# Reshaping an antibody Fv around a proline loop of a YcfA family protein

The site on this YcfA family protein posed a problem of mixed chemistry. A loop carrying a valine and consecutive prolines offered nonpolar surface, but lysine, arginine and glutamate side chains surrounded it. A binder had to cover that surface while accommodating the charges and backbone groups beside it.

Target sequence: MDKLPVVSGREVVRRLEKVGFVFVRRKGSHMILRREVPPKMTLSVPDHKELKRRTLKSILRQVNLPVEEFERLK

Starting antibody Fv: VH: QITLKESGPTLVKPTQTLTLTCTFSGFSLSTSGVQVSWIRQPPGKALEWLALIQSDDEKYNNPSLKSRLTVTKDTSKNQVVLTMTNMDPVDTATYYCARINYRGVMDYWGQGTLVTVSS VL: DIQMTQSPSSLSTSVGDRVTITCRASQGIKNWLAWYQQKPGKAPKLLIYEASSLQSGVASRFSGSGSGTDFTFTISSLQPEDVATYFCQQYGSSSFTFGQGTKLEIK

All structures and outcomes here were predicted by computation, and none was tested by experiment. Binder residues carry H: for the heavy chain or L: for the light chain and are numbered sequentially along each; target residues have no prefix. Each candidate was built on and compared with the template, the best design at that point.

## L:Gly92Phe + L:Ser94Ile

In CDR-L3, L:Gly92 only grazed Val37, and L:Ser94 brushed Pro38 and Lys40. Engineered into the template, phenylalanine and isoleucine were predicted to preserve binding, and the template stayed unchanged.

L:Ile94 packed against Pro38 and L:Tyr91 against Val37, while L:Phe92 made only glancing contact. The pose shifted, breaking the hydrogen bonds from H:Ser32 and H:Gln54 to the target backbone. These losses may have cancelled the added packing.

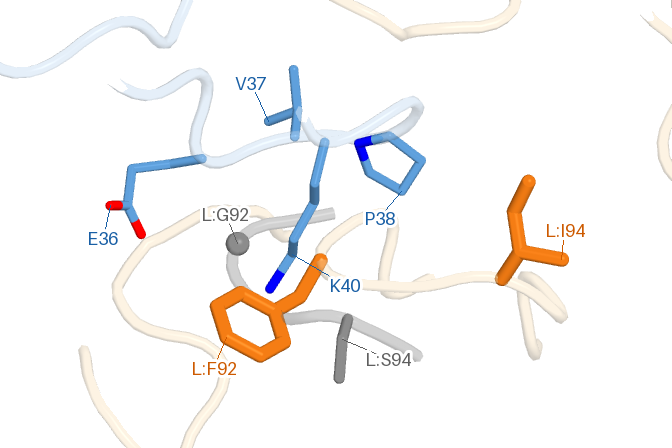
L:Gly92Phe + L:Ser94Ile beside Glu36, Val37, Pro38 and Lys40, with old side chains gray, new ones orange and target residues blue. Only one of the repeated predictions is pictured each time, with dashes for its possible hydrogen bonds; the discussion ignores those that don't recur across predictions.

## L:Phe96Met

L:Phe96 in CDR-L3 rested against Pro38. With methionine there, predicted binding stayed put, and the edit was not kept.

Methionine still covered Pro38, and H:Val34 gained contact with Asn64. A nonpolar side chain seemed sufficient here, even without a ring.

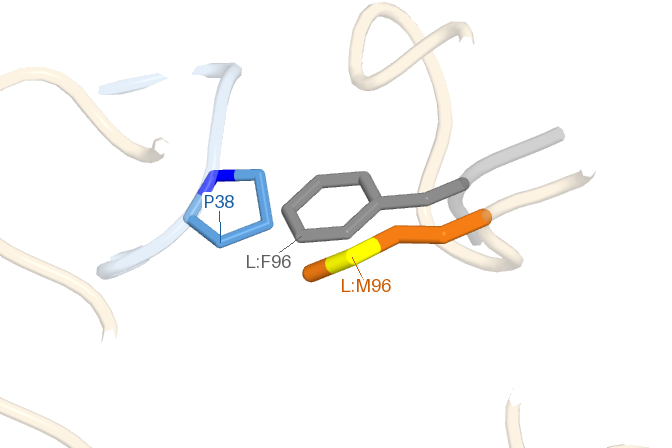
L:Phe96Met beside the target's Pro38.

## H:Gln54Glu

H:Gln54 in CDR-H2 lay against Pro39 and hydrogen-bonded to the Lys40 backbone. In the model, glutamate appeared to compromise binding and was dropped.

The candidate could not be placed reliably, so no contacts were available to explain the loss. Glutamate is similar in shape but charged and normally unable to donate a hydrogen bond, which may have suited this spot less well than a neutral amide.

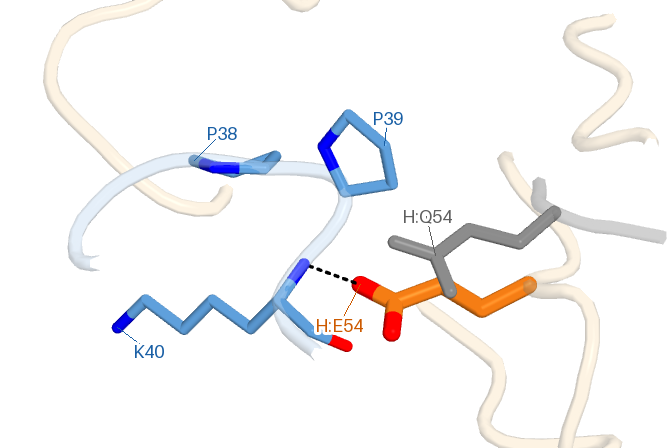
H:Gln54Glu with the target's Pro38, Pro39 and Lys40.

## L:Trp32Phe + L:Phe96Tyr

L:Trp32 in CDR-L1 covered Val19, Gly20 and Val37, while L:Phe96 met Pro38. Introduced together, the aromatic swaps left computed binding about the same and were not adopted.

The smaller L:Phe32 reached only Gly20, L:Tyr96 held Pro38, and H:Val34 picked up Asn64. The full breadth of tryptophan seemed dispensable in this combination.

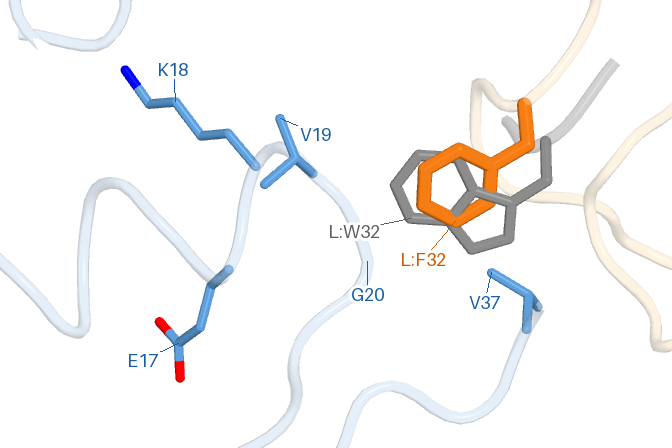
L:Trp32Phe near the target's Lys18, Val19, Gly20 and Val37.

## H:Tyr102Phe + L:Asn31Lys

H:Tyr102 in CDR-H3 packed against Leu65, Pro66 and Glu69, and hydrogen-bonded to Glu69 and, through its backbone, Arg35. L:Asn31 in CDR-L1 had no lasting contact. With both edits made, predicted binding went up, and this candidate became the template.

H:Phe102 retained the Arg35 bond and packing with Leu65 and Glu69, but gave up the Glu69 hydrogen bond. L:Lys31 bonded to the Lys18 backbone. Glu36 gained a salt bridge with L:Lys30 and a hydrogen bond with L:Trp32, while H:Arg103 lost its backbone bond to Arg35. The new light-chain polar contacts plausibly outweighed the losses, though neither edit was tried alone.

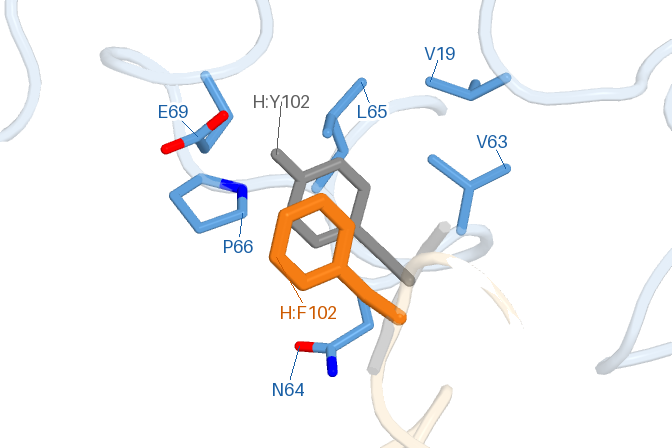
H:Tyr102Phe near the target's Val19, Leu65, Pro66 and Glu69.

## H:Gln35Met + L:Ser94Thr

H:Gln35 in CDR-H1 sat against Pro38 and Pro39, and L:Ser94 only skimmed Lys40. In the prediction, the pair appeared to boost binding, and both edits were carried forward.

H:Met35 covered the same prolines, L:Thr94 remained peripheral, and H:Arg103 regained its backbone bond to Arg35. Replacing an amide with a nonpolar side chain probably suited the proline rings, although the threonine's share could not be separated.

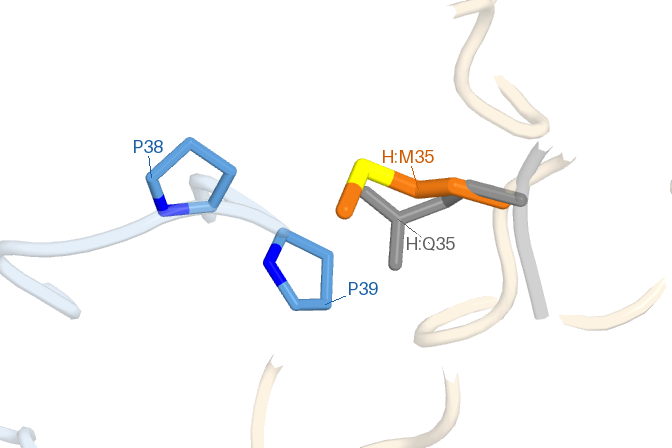
H:Gln35Met beside the target's Pro38 and Pro39.

## H:Gly104Val + L:Gly92Lys

H:Gly104 in CDR-H3 lay at the fringe of Arg35, Pro38 and Pro39, and L:Gly92 at the fringe of Val37. Built into the template, these edits loosened modelled binding and were discarded.

H:Val104 met Val37, but L:Lys92 found no firm partner. The binder moved, gaining some contacts while CDR-H1 lost its Gln62 hydrogen bond and Asn64 packing. The added bulk may have pushed it out of position.

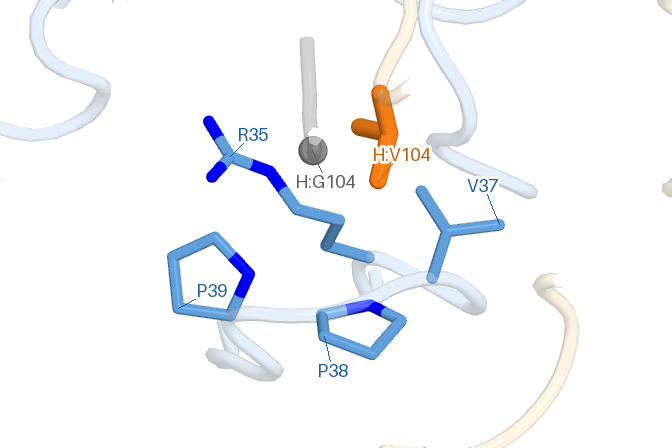
H:Gly104Val with the target's Arg35, Val37, Pro38 and Pro39.

## H:Met35Val

H:Met35 spanned Pro38 and Pro39. When it was shortened to valine, predicted binding rose, and the candidate became the template.

H:Val35 touched only Pro39, and H:Ile100 now joined it there, although H:Thr31 and H:Val34 left Asn64. Because this edit stood alone, the gain belonged to it. The compact, branched side chain probably let neighbouring residues fit more closely around the proline.

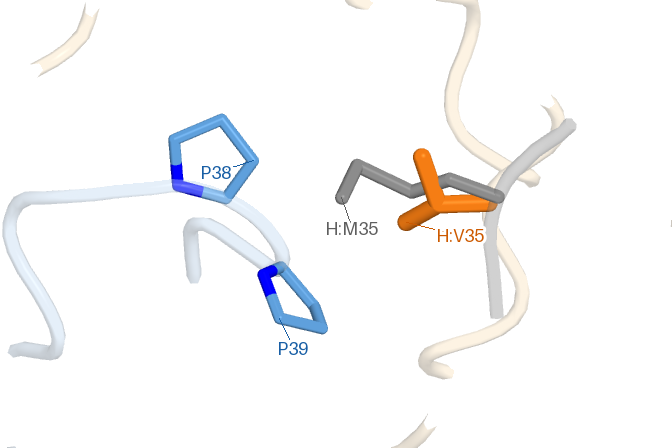
H:Met35Val beside the target's Pro38 and Pro39.

## H:Gln54Tyr + L:Lys31Phe

H:Gln54 packed against Pro39 and Lys40 and bonded to the Lys40 backbone, while L:Lys31 bonded to the Lys18 backbone. In the model, these edits appeared to compromise binding severely and were rejected.

H:Tyr54 kept Pro39 and the backbone bond, but L:Phe31 made no steady contact. H:Leu52 and H:Tyr60 came off Pro38, and H:Ile100 off Pro39. New contacts at Val19 and Val37 apparently could not offset the disturbed proline packing and the missing Lys18 bond.

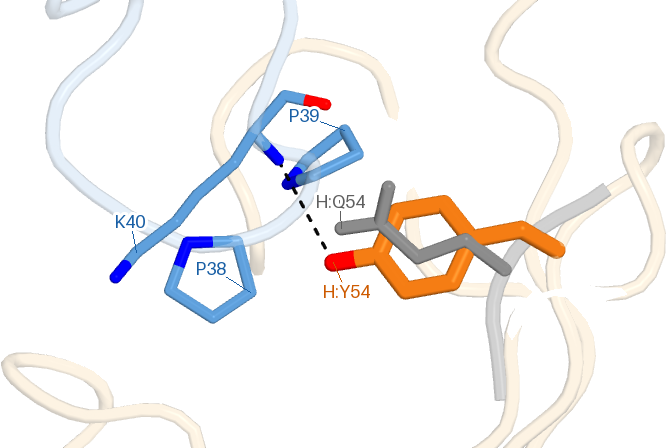
H:Gln54Tyr with the target's Pro38, Pro39 and Lys40.

## H:Tyr60Asp + H:Arg103Lys

H:Tyr60 in CDR-H2 leaned on Pro38. H:Arg103 in CDR-H3 packed against Val19, formed a salt bridge with Glu69 and bonded through its backbone to Arg35. Placed in the template, the pair weakened predicted binding and was not kept.

H:Asp60 traded Pro38 packing for a salt bridge with Lys40. H:Lys103 kept the polar contacts but lost Val19, and H:Ile100 left Pro39. A new charge pair, which must compete with water, was probably poor payment for the nonpolar contact lost.

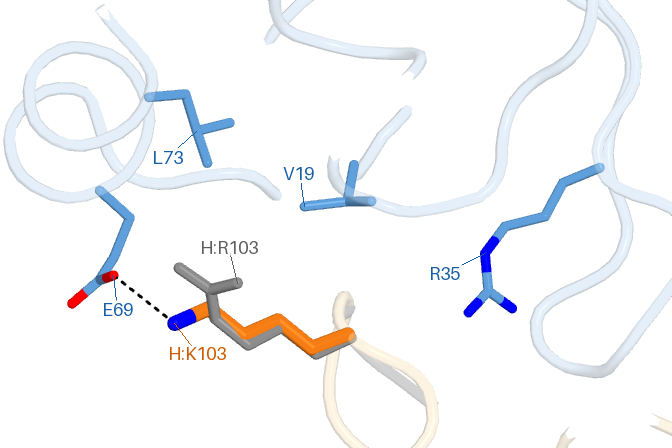
H:Arg103Lys near the target's Val19, Arg35, Glu69 and Leu73.

## H:Phe102Asp + H:Arg103Leu

H:Phe102 covered Leu65, Pro66 and Glu69, while H:Arg103 engaged Val19, Arg35 and Glu69. With both replaced, computed binding fell sharply, and the template was retained.

H:Asp102 made only a backbone bond to Arg35, and H:Leu103 scarcely reached the target. The binder shifted, gaining polar contacts with Arg34 but losing H:Ser32's hold on Gln62. Removing the ring and the salt bridge while bringing an acid near Glu69 likely dislodged CDR-H3.

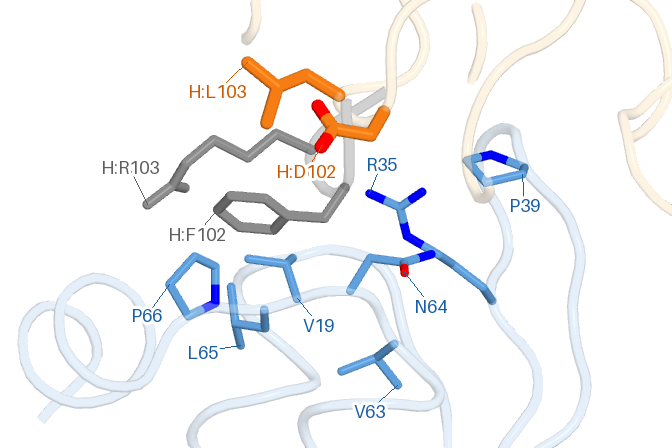
H:Phe102Asp + H:Arg103Leu with target residues including Val19, Arg35, Leu65 and Pro66.

## L:Tyr91Phe

L:Tyr91 in CDR-L3 made only slight contact with Val37. Removing its hydroxyl appeared neutral for predicted binding, and the edit was left out.

L:Phe91 was equally marginal, suggesting that the hydroxyl contributed little. H:Ile100 lost contact with Pro39 without evident cost.

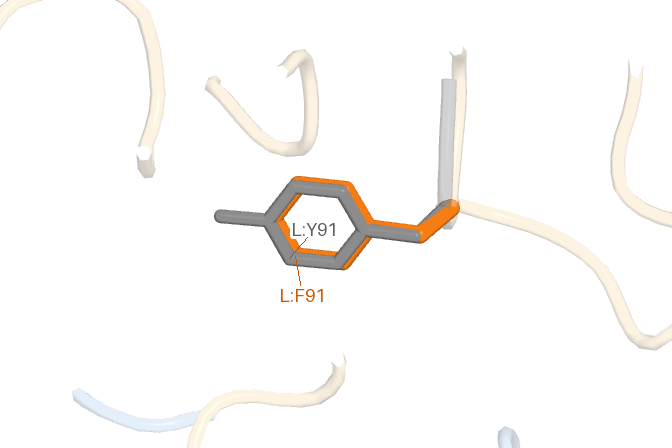
L:Tyr91Phe, with no target residue near enough to be drawn.

## H:Gly33Ile + H:Arg103Asn

H:Gly33 in CDR-H1 lay just within reach of Pro39, Met41, Gln62, Val63 and Asn64, and H:Arg103 held Val19, Arg35 and Glu69. Engineered into the template, these edits greatly loosened modelled binding and were dropped.

H:Ile33 packed against Pro39, Met41 and Val63 and bonded backbone to backbone with Gln62, but H:Ser32 lost its own Gln62 contacts. H:Asn103 kept only the Arg35 bond. The new packing seemingly could not replace those interactions, though the blame could not be divided between the edits.

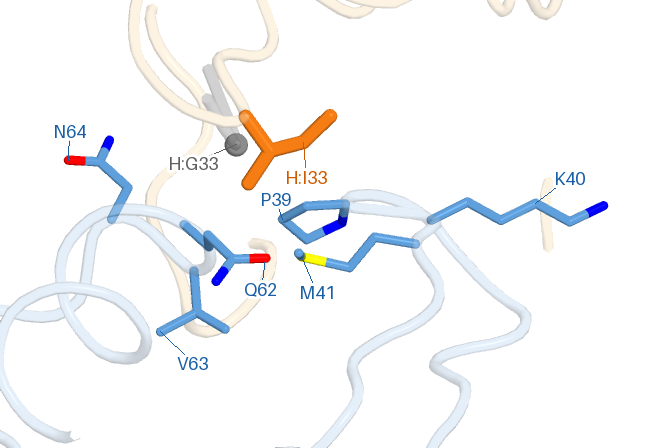
H:Gly33Ile among the target's Pro39, Met41, Gln62, Val63 and Asn64.

## H:Arg103Lys + H:Gly104Gln

H:Arg103 contacted Val19, Arg35 and Glu69, while H:Gly104 grazed Arg35 and the loop prolines. With these edits made, predicted binding held level, and the template stood.

H:Lys103 retained only the Glu69 salt bridge, but H:Gln104 bonded to the Val19 backbone and lay against Arg35. H:Phe102 and L:Thr94 also gained hydrogen bonds, while H:Tyr60 left Pro38. The additions may have compensated for what arginine had supplied.

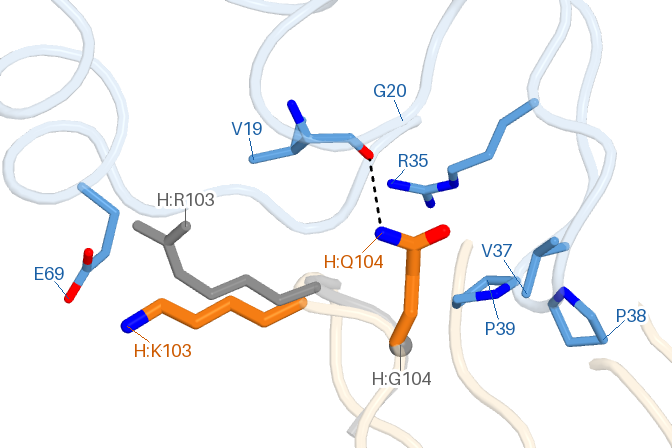
H:Arg103Lys + H:Gly104Gln with target residues including Val19, Arg35, Pro38 and Glu69.

## H:Gly33Asp

H:Gly33 lightly bordered Pro39, Met41 and the stretch from Gln62 to Asn64. In the prediction, aspartate appeared to impair binding and was not adopted.

H:Asp33 packed against Asn64 and bonded to it through its backbone, but H:Ser32 lost Gln62 and H:Ile100 lost Pro39. As with isoleucine, a side chain here seemed to displace the neighbouring serine.

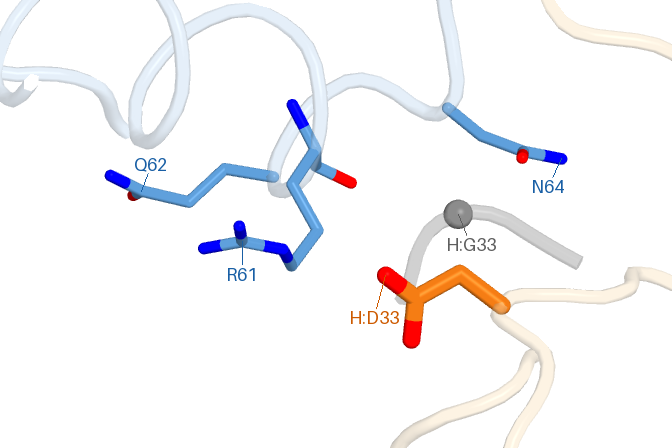
H:Gly33Asp near the target's Arg61, Gln62 and Asn64, with the old binder laid onto the new pose.

## H:Gln54Tyr + H:Gly104Thr

H:Gln54 held Pro39 and Lys40, and H:Gly104 sat loosely beside Arg35, Pro38 and Pro39. Introduced into the template, the pair was predicted to loosen binding greatly and was rejected.

Both new residues bonded to the Pro38 backbone, with H:Tyr54 against Pro39 and H:Thr104 against Val37 and Pro38. However, the pose shifted, the Lys40 bond disappeared, and H:Val35 and H:Leu52 left the prolines. The larger side chains probably crowded the loop out of its seat.

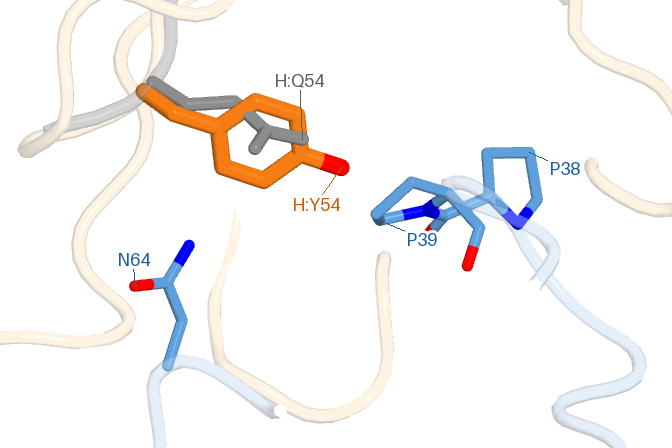
H:Gln54Tyr near the target's Pro38, Pro39 and Asn64, with the old binder laid onto the new pose.

## The resulting design and the target's preferences

The best design carried H:Gln35Val + H:Tyr102Phe + L:Asn31Lys + L:Ser94Thr and was predicted to bind far better than the starting Fv.

Final sequence: VH: QITLKESGPTLVKPTQTLTLTCTFSGFSLSTSGVVVSWIRQPPGKALEWLALIQSDDEKYNNPSLKSRLTVTKDTSKNQVVLTMTNMDPVDTATYYCARINFRGVMDYWGQGTLVTVSS VL: DIQMTQSPSSLSTSVGDRVTITCRASQGIKKWLAWYQQKPGKAPKLLIYEASSLQSGVASRFSGSGSGTDFTFTISSLQPEDVATYFCQQYGSTSFTFGQGTKLEIK

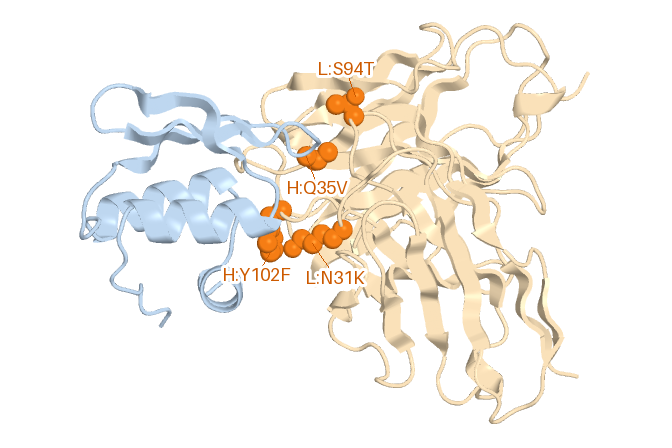
The final complex, with the target pale blue, the binder pale orange and side chains that differ from the start as orange spheres.

The predictions favored a close, nonpolar fit around Pro38 and Pro39, supplied by H:Val35, H:Leu52, H:Tyr60, H:Ile100 and L:Phe96. Compact valine did best at H:35, whereas L:96 tolerated methionine or tyrosine. Beside this core, they favored an aromatic ring at H:102 against Leu65 and Pro66, and a long, positive side chain at H:103 paired with Glu69.

Around the rim, they favored polar residues bonding to the target backbone: H:Ser32 to Gln62, neutral H:Gln54 to Lys40, and L:Lys31 to Lys18. Several of these preferences rested on paired edits and so remained inferences.

The predictions argued against side chains at H:Gly33, glutamate or tyrosine at H:54, and acids in place of the rings at H:60 and H:102. Valine and threonine at H:104 both accompanied shifted poses and weaker predicted binding, although glutamine was tolerated alongside H:Lys103. Overall, they favored preserving the proline fit and the backbone hydrogen bonds over adding contacts that moved the binder.